Scientist: How does an antibody grip a surface where acidic and basic side chains lie close together, beside strands offering hydrophobic groups and backbone hydrogen bonds? That is the problem posed by this virion structural protein from an unclassified Caudoviricetes phage.

The target sequence is: MTYRVTVRASERIEASALKGRTSYLCAEKDEPLTLLGQIPGTDQFVVSVQDRARPLVFKAREHELKF

The starting antibody Fv is: VH: EVQLQQSGPELVKPGASVKMSCKASGYTFTNDFAHWVKQKPGQGLEWIGFIRIYYGTTKYNEKFKGKATLTSDKSSSTAYMELSSLTSKDSAVYYCARTKPFIPSLLYWGQGTTLTVSS VL: DVLMTQTPLSLPVSLGDQASISCRSSQSLMNSKGNTFLEWYLQKPGQSPKLLIYKASNRLSGVPDRFSGSGSGTDFTLKISRVEAEDLGVYYCFQNYHSPKTFGGGTKLEIK

In silico complex, binder last:
């Protein structure tokens, strides 16, 4: 049996691609995300918008997710 | 240089449905959002919802759930909005607006689609 | 819903004047990283809205430096240091953080 865990973004999640004020939008607040796993020894999780062939995959802190 | 072309004006009777489109040219991006915004004549702006063009996932303003349905065609970079059970309250200009990867704001706006619901 | 309150509703000016528009949100627009998702748009007559300012204070490339945005959290200001004819129209603040995303009621910048 394969389990898929859905979480939600507790806030708008952006990743910095460049120094300064520009950022890459990963998820809007309250958007559902698939939980792929936790990075061992950290409060960081790997999540995706979709888990098919070309998912958008990014890291999020525990406080940026609502389990 | 991104240009958004929205479908033309619609004149419809109450109770009908309409589906309008918003096609982007000049770029392709997998993490692309299309937002829809309503503006009644001489009035302000109201956010309807967004769709991720590539993934088809949506988020709606609760006020528009059941009224608006957002879909997309990723191969043509086109977003669609269908409005159902139309009344005169739905008469408005409807804008689509799309983001740039590193400025995730309503950066590119279509010209608007005018919907008139006449009884 | 997050209420966005703009003041004034109408702002008559002479060309060359400084203009100041206020926007207040009923909830904080700041995420855990300190980014504040407040945007300013200008809609000229007969046109679609156009982005001027994002994240409260960042001017979009091509927007003149006479436009400046400030504020954080819930209280925001757009200033135009020297109003030109091309600046006339309706200004909207927009919170791009909470669902549903919401616009302010608009401020019409017009000639006295």
């Amino acid at each position: 049996m394969t389990y898929r865990v859905t979480v939600r973004a507790s806030e708008r999640i952006e990743a910095s691609a460049l120094k300064g004020r520009t950022s890459y939008l990963c998820a809007e607040k309250d958007e559902p995300l698939t939980l792929l796993g936790q990075i061992p020894g950290t409060d960081q999780f790997v999540v995706s918008v979709q888990d098919r062939a070309r998912p958008l995959v990014f890291k999020a802190r525990e406080h940026e997710l609502k389990f | 240089e991104v240009q958004l072309q929205q479908s033309g004006p619609e004149l419809v009777k109450p109770g009908a449905s309409v589906k309008m489109s918003c096609k982007a040219s000049g770029y392709t991006f997998t993490n692309d959002f299309a937002h829809w915004v309503k503006q009644k004549p001489g009035q302000g702006l109201e956010w309807i919802g967004f769709i991720r063009i590539y993934y088809g996932t949506t988020k709606y303003n609760e006020k528009f759930k059941g009224k608006a349905t957002l879909t997309s065609d990723k191969s043509s970079s086109t977003a669609y909005m269908e409005l159902s059970s139309l009344t005169s309250k739905d008469s408005a200009v409807y804008y689509c607006a799309r983001t740039k990867p590193f400025i995730p704001s309503l950066l590119y706006w279509g010209q608007g689609t005018t919907l008139t619901v006449s009884s | 819903d997050v209420l966005m309150t703009q003041t004034p509703l109408s702002l008559p000016v002479s060309l060359g004047d400084q203009a100041s528009i206020s926007c207040r949100s009923s909830q904080s627009l700041m995420n855990s990283k300190g980014n504040t998702f407040l945007e300013w748009y200008l809609q000229k007559p007969g046109q679609s809205p156009k982005l001027l300012i994002y994240k409260a204070s960042n001017r979009l490339s091509g927007v003149p430096d006479r436009f400046s945005g400030s504020g954080s959290g819930t209280d925001f200001t757009l200033k135009i240091s020297r109003v030109e004819a091309e600046d006339l129209g309706v200004y909207y603040c927009f919170q791009n953080y909470h669902s549903p995303k919401t616009f302010g009621g608009g401020t019409k910048l017009e000639i006295k």

Colleague: The structures and effects we discuss are computed by a prediction model, and real binding may differ. Numbering is sequential along each chain. Antibody residues carry VH or VL, and the rest are the target's. Each mutant is compared with the template, the best design so far.

Scientist: Does VL F37Y, in CDR-L1, improve predicted binding, or is it a liability?

Colleague: Neither; it's neutral. VL Phe37 lies against Arg12 and Glu14. Tyrosine keeps the Arg12 contact and hydrogen-bonds to Glu14, but VL Lys33 and VL Lys55 lose their bonds to that glutamate. The trade seems even, so the template stays.

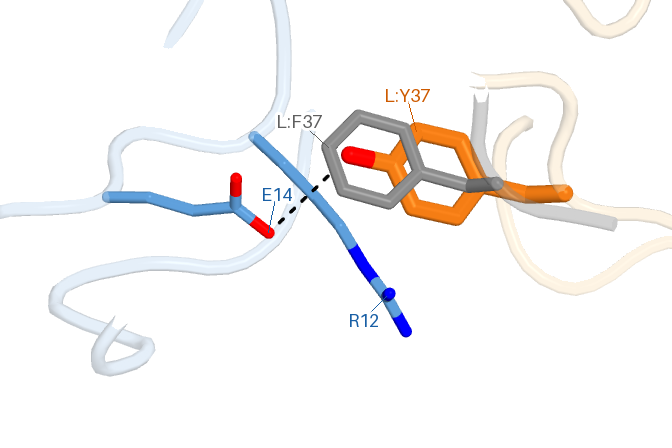
VL F37Y beside Arg12 and Glu14, with the old side chain gray, the new one orange and target residues blue. In every panel, a dashed line is a polar contact in that particular model; some don't hold up in repeat predictions, and the text doesn't count them.

Scientist: What is the expected affinity change for VH T30D, in CDR-H1?

Colleague: None to speak of. Threonine only grazes Arg54, and aspartate does the same, forming no salt bridge. We keep threonine.

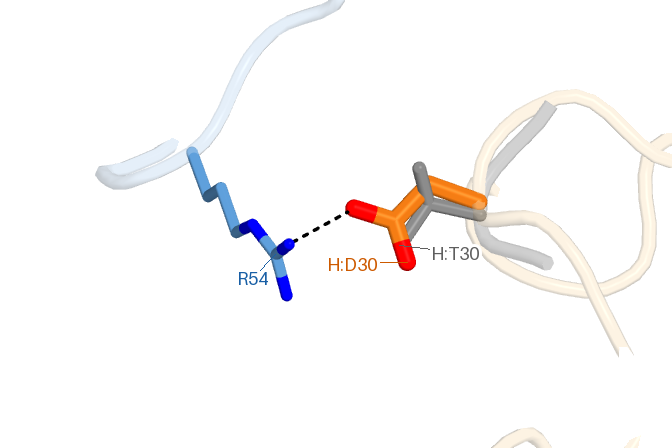
VH T30D near Arg54.

Scientist: How should VL K55D, in CDR-L2, compare with the template?

Colleague: Binding is likely impaired. VL Lys55 forms a salt bridge with Glu14 and a hydrogen bond to Ser23, whereas the mutant cannot be placed reliably on the target. A shorter, negative side chain facing a glutamate presumably replaces attraction with repulsion.

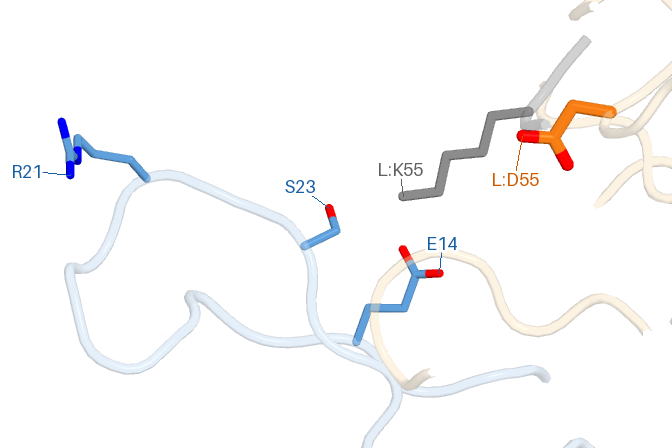
VL K55D with Glu14, Arg21 and Ser23.

Scientist: Do VH D32P, VH F102G and VL Y97L together help or hurt?

Colleague: They're a predicted liability, leaving the binding mode uncertain. In the template, VH Asp32 has no lasting target contact, VH Phe102 covers Ala17, Ser23 and Tyr24, and VL Tyr97 meets Glu11, Arg12 and Lys29. Losing the rings could be costly, but proline might also distort CDR-H1.

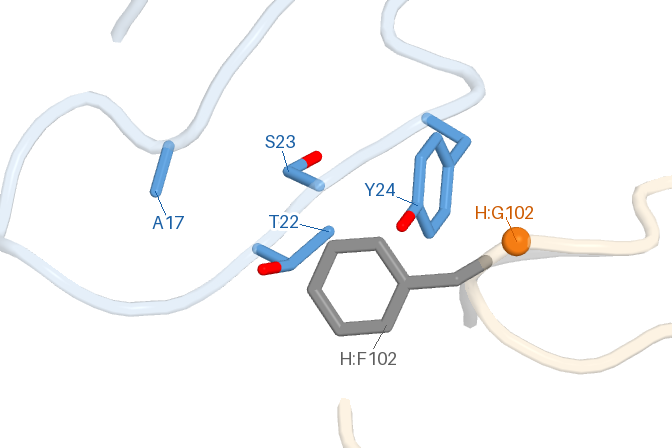
VH F102G with Ala17, Thr22, Ser23 and Tyr24.

Scientist: What affinity change is expected from VH P101M, in CDR-H3?

Colleague: An increase, and this becomes the template. Both side chains rest against Tyr24, so the differences lie elsewhere. VH Phe102 trades packing against Ser23 for a backbone-to-backbone hydrogen bond with it. VL Tyr54 bonds to the Arg21 backbone, while VH Pro104 loses its packing against Arg12. Removing proline's constraint may let the loop align with the target strand.

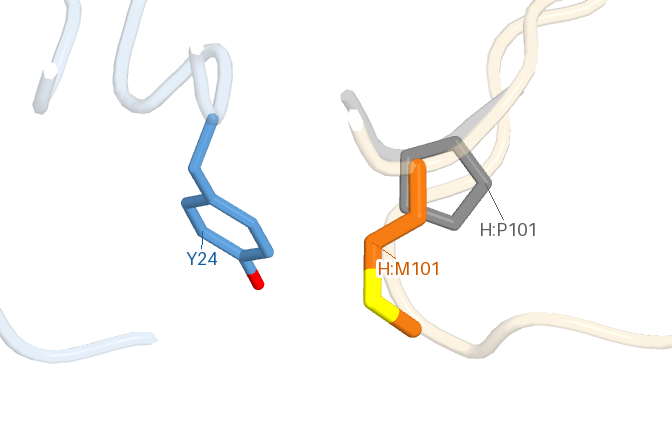
VH P101M against Tyr24.

Scientist: Where would VH Y55Q, VH F102M and VL N96D leave us?

Colleague: Likely below the template. VH Gln55 keeps tyrosine's contacts with Val49, Gln50 and the Arg54 backbone, but loses Pro55 and Leu56. VH Met102 holds the Ser23 bond without covering Thr22 and Tyr24. VL Asp96 turns a hydrogen bond with Arg12 into a salt bridge, but sits near the like-charged Glu28. Lost packing or repulsion could be responsible.

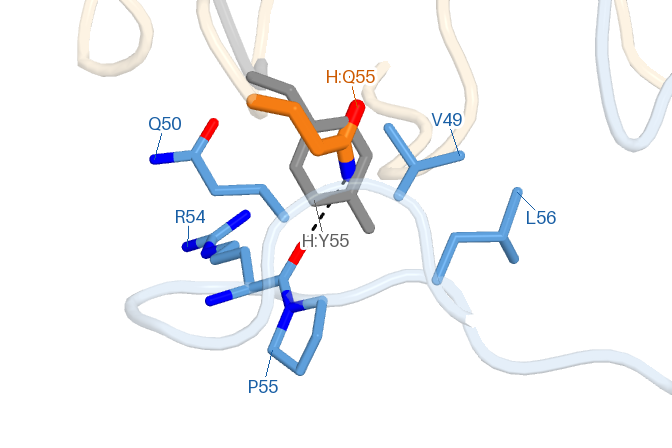
VH Y55Q with Val49, Gln50, Arg54, Pro55 and Leu56.

Scientist: Are VL N35R, N58D and Y97R together an improvement or a liability?

Colleague: A large predicted liability, with no dependable placement on the target. VL Asn35 only brushes Ser16, and VL Asn58 skims Gly20 and Arg21, but VL Tyr97 lies against Glu11 and Arg12. Arginine there might repel Arg12, though the three charge changes cannot be separated.

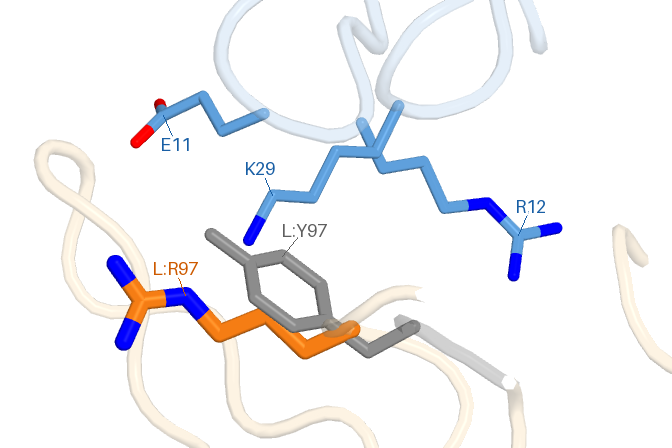
VL Y97R with Glu11, Arg12 and Lys29.

Scientist: What is the expected affinity change for VH F33Y, in CDR-H1?

Colleague: A decrease, so the template stays. The ring still meets Leu25 and Glu28, the hydroxyl bonds to Glu31, and VH Arg52 gains packing against Glu31. These contacts don't explain the decline.

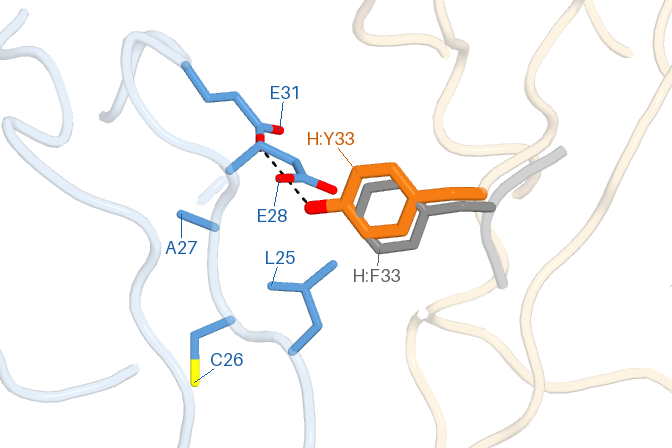
VH F33Y with Leu25, Glu28 and Glu31.

Scientist: How should VH T57Y, in CDR-H2, fare against the template?

Colleague: Binding is likely comparable, so it isn't adopted. Threonine hardly reaches Glu31 and Val49, while tyrosine lies against Glu31 and Pro32. Nearby, VH Tyr54 bonds to Asp51, VH Thr30 meets Arg54, and VH Arg52 shifts its packing from Val49 to Glu31. But VH Tyr55 loses its Pro55 contact and its bond to the Leu56 backbone, perhaps cancelling the gains.

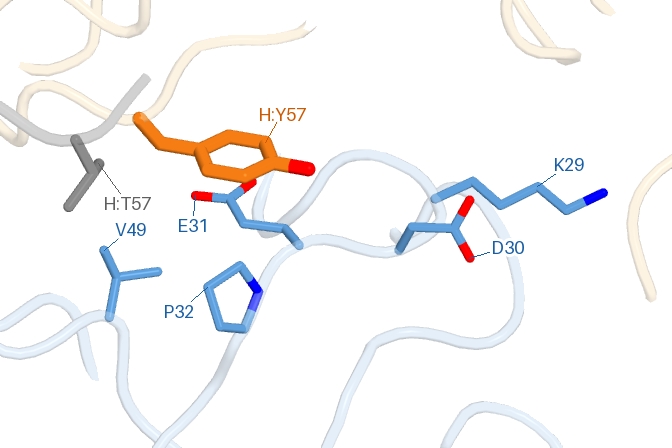
VH T57Y with Glu31, Pro32 and Val49.

Scientist: Does combining VH F33Y, VH T57Y and VL P100T improve binding, or is it a liability?

Colleague: It improves predicted binding, and all three enter the template. VH Tyr33 again bonds to Glu31, and VH Tyr57 covers Glu31 and Pro32. VL Thr100, like the proline, has no lasting target contact, but its neighbour VL Ser99 now touches Lys29 and bonds to Asp30. Meanwhile, VH Tyr55 loses packing against Pro55 and Leu56, and VH Phe102 against Tyr24. Neither tyrosine helped alone, so they may cooperate, or removing proline may let CDR-L3 settle better. With no single VL P100T mutant, the credit stays unassigned.

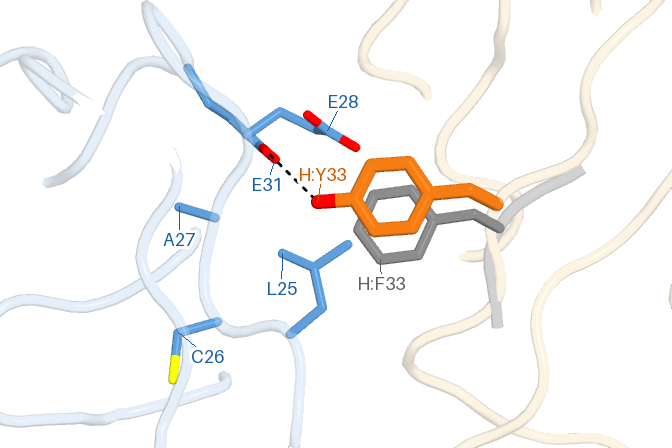
VH F33Y, from the combined mutant, with Leu25, Glu28 and Glu31.

Scientist: What affinity change is expected for VL Y97N, in CDR-L3?

Colleague: A decrease. Tyrosine lies against Glu11 and Arg12, while asparagine only skims Arg12 and Lys29. VL His98 also loses its hydrogen bond to Lys29, though VL Lys33 gains a salt bridge with Glu64. Long charged side chains have hydrocarbon stems, which a broad ring probably covers better.

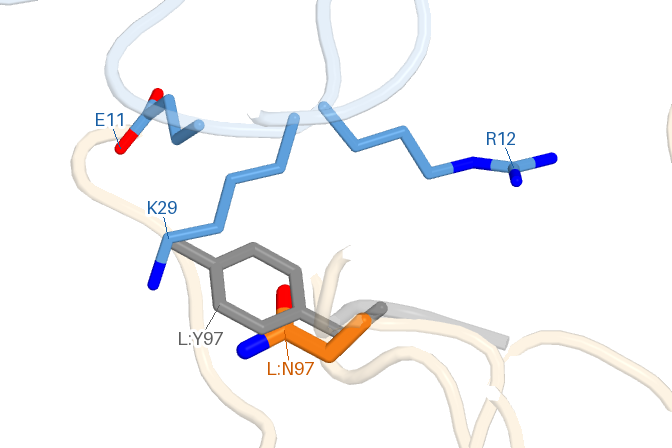
VL Y97N with Glu11, Arg12 and Lys29.

Scientist: How would VH Y54F, Y57L and P104T together compare with the template?

Colleague: Binding is likely impaired. VH Phe54 gives up the Arg54 contact and just brushes Asp51. VH Leu57 keeps Glu31 but loses Pro32, and VL Ser99 slips off Lys29. VH Thr104 retains proline's contacts with Arg12 and Leu25 and adds hydrogen bonds to Arg12 and Glu14. Those additions apparently don't offset the losses.

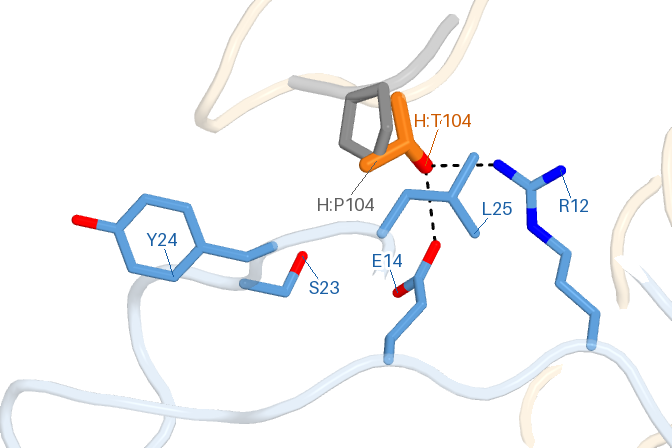
VH P104T with Arg12, Glu14 and Leu25.

Scientist: Is VH I103V, in CDR-H3, helpful or harmful?

Colleague: It's a predicted liability. Either side chain scarcely touches Ser23, but the adjacent VH Phe102 loses its backbone bond to Ser23 while regaining Tyr24. Isoleucine may support the loop shape that allows this bond.

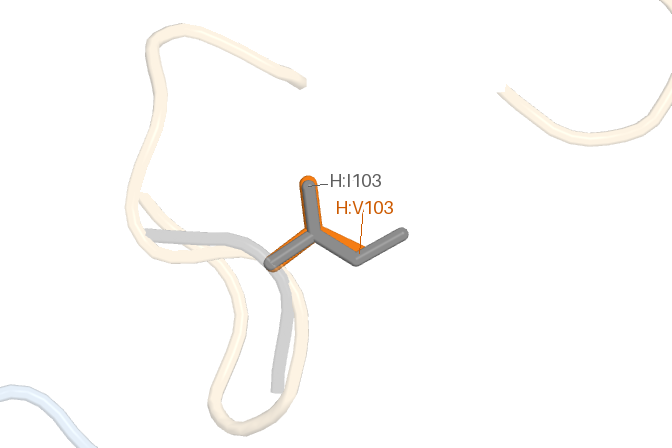
VH I103V, with no target residue close enough to be drawn.

Scientist: What is the expected change for VH Y54Q, VH I103Q and VL K33R together?

Colleague: A decrease in affinity. VH Gln54 exchanges packing against Arg54 for a hydrogen bond to Asp51. VL Arg33 keeps the bond to the Glu14 backbone and adds a salt bridge with Glu64. VH Gln103 makes no lasting target contact, and VH Phe102 moves from Thr22 to Tyr24, again losing its Ser23 bond. That echoes the valine mutant, without isolating the cause.

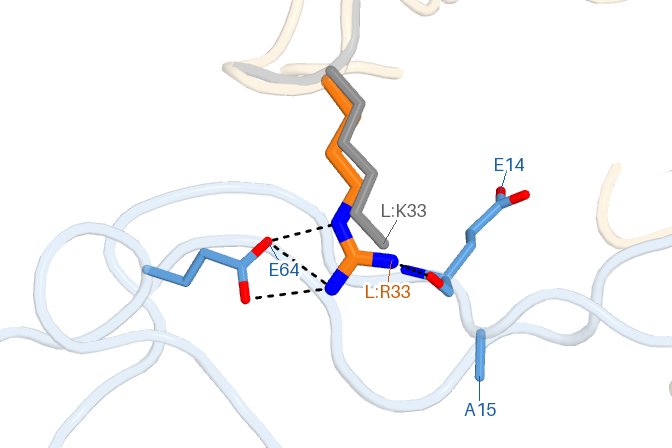
VL K33R with Glu14, Ala15 and Glu64.

Scientist: Where should VL F37L stand relative to the template?

Colleague: Binding is likely weaker. Leucine keeps the Arg12 contact but loses Glu14, and VL Tyr97 comes off Arg12 while bonding to Glu11. Since tyrosine was tolerated here earlier, this position seems to prefer an aromatic ring.

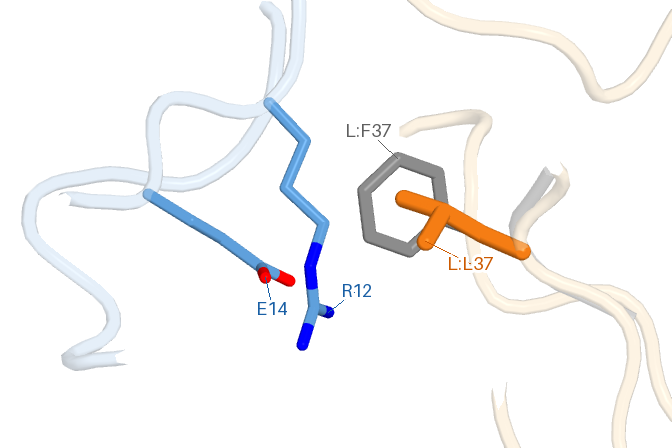
VL F37L with Arg12 and Glu14.

Scientist: Do VH K59Q, VL S32A and VL K101T improve binding, or are they a liability?

Colleague: They're a large predicted liability. VH Lys59 only grazed Asp30, and glutamine bonds to the Lys29 backbone. But VL Ala32 loses serine's hydrogen bonds to Glu11, merely brushing His63. VL Thr101 gives up the Glu28 salt bridge, although it also removes a positive charge near Arg12. The Ser23 backbone bond and some CDR-L3 packing go too. Losing polar anchors together plausibly explains the drop.

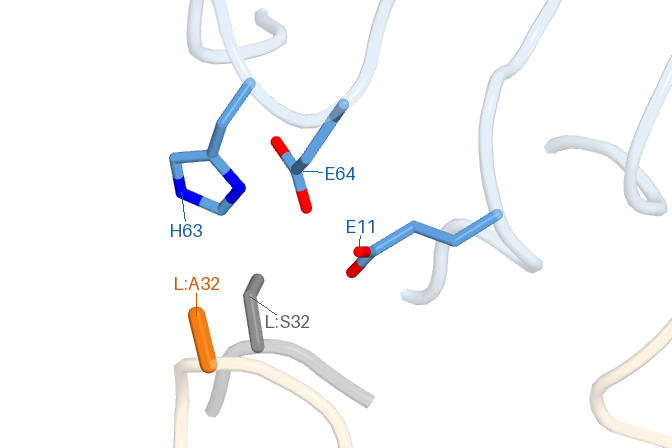
VL S32A with Glu11, His63 and Glu64.

Scientist: What affinity change is expected from VH Y55G, in CDR-H2?

Colleague: A decrease. Tyrosine lies across Val49, Gln50 and Asp51 and bonds to the Arg54 backbone; glycine hardly reaches Gln50 and Asp51. VH Tyr54 takes over that bond and meets Leu56, but apparently cannot make up for the missing ring.

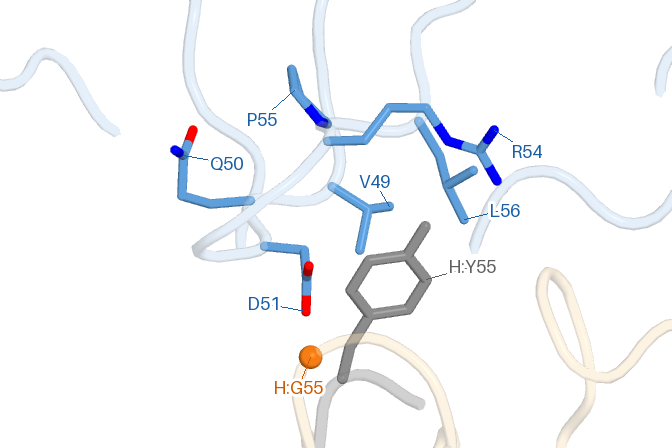
VH Y55G with Val49, Gln50, Asp51 and Arg54.

Scientist: How should VL Y97D compare with the template?

Colleague: Binding is likely impaired. Aspartate only skims Arg12 and Lys29, forming no salt bridge with either. The ring's packing goes, along with hydrogen bonds from VL Asn96 to Arg12, VL His98 to Lys29 and VH Phe102 to Ser23. Gains elsewhere include the VL Lys33 bridge to Glu64. As with asparagine, a short side chain seems unable to replace the ring.

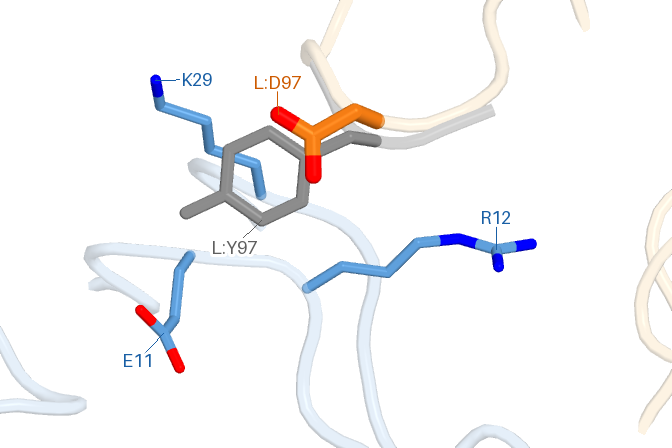
VL Y97D with Glu11, Arg12 and Lys29.

Scientist: Which design is best overall?

Colleague: The one carrying VH F33Y, T57Y and P101M with VL P100T. It is predicted to bind far better than the starting antibody, with moderate confidence in the modelled interface.

Its sequence is: VH: EVQLQQSGPELVKPGASVKMSCKASGYTFTNDYAHWVKQKPGQGLEWIGFIRIYYGYTKYNEKFKGKATLTSDKSSSTAYMELSSLTSKDSAVYYCARTKMFIPSLLYWGQGTTLTVSS VL: DVLMTQTPLSLPVSLGDQASISCRSSQSLMNSKGNTFLEWYLQKPGQSPKLLIYKASNRLSGVPDRFSGSGSGTDFTLKISRVEAEDLGVYYCFQNYHSTKTFGGGTKLEIK

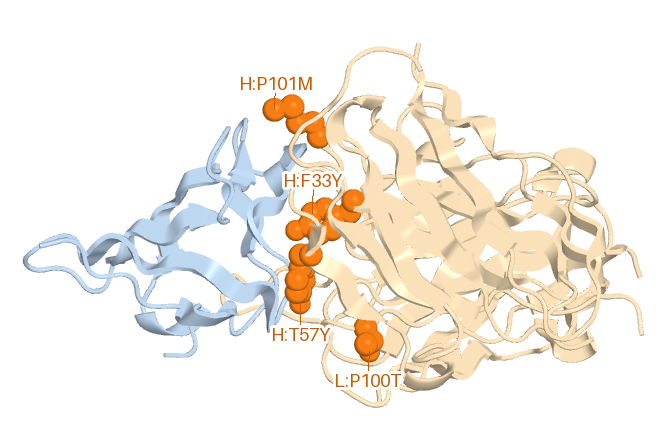
The final complex, with the target pale blue, the antibody pale orange and side chains that differ from the start as orange spheres.

Scientist: So what does this target want from a binder?

Colleague: The predictions favor aromatic rings laid over its side chains: VL Phe37 and VL Tyr97 around Glu11, Arg12 and Glu14, and VH Tyr55 across Val49 to Asp51. Around Glu31, they favor VH Tyr33 and VH Tyr57 as a set with VL Thr100. Along Thr22 to Tyr24, they favor VH Met101 and VH Ile103 flanking VH Phe102, whose backbone bonds to Ser23.

The modelled polar anchors include VL Lys55 at Glu14, VH Arg52 at Glu31, VL Ser32 at Glu11 and VL Lys101 at Glu28, though only the first was changed alone. The predictions argue against shrinking the rings, putting an acid opposite Glu14, or trimming a residue such as VH Ile103 because it makes little contact. On this crowded, charged surface, an added hydrogen bond or salt bridge needs weighing against whatever it displaces.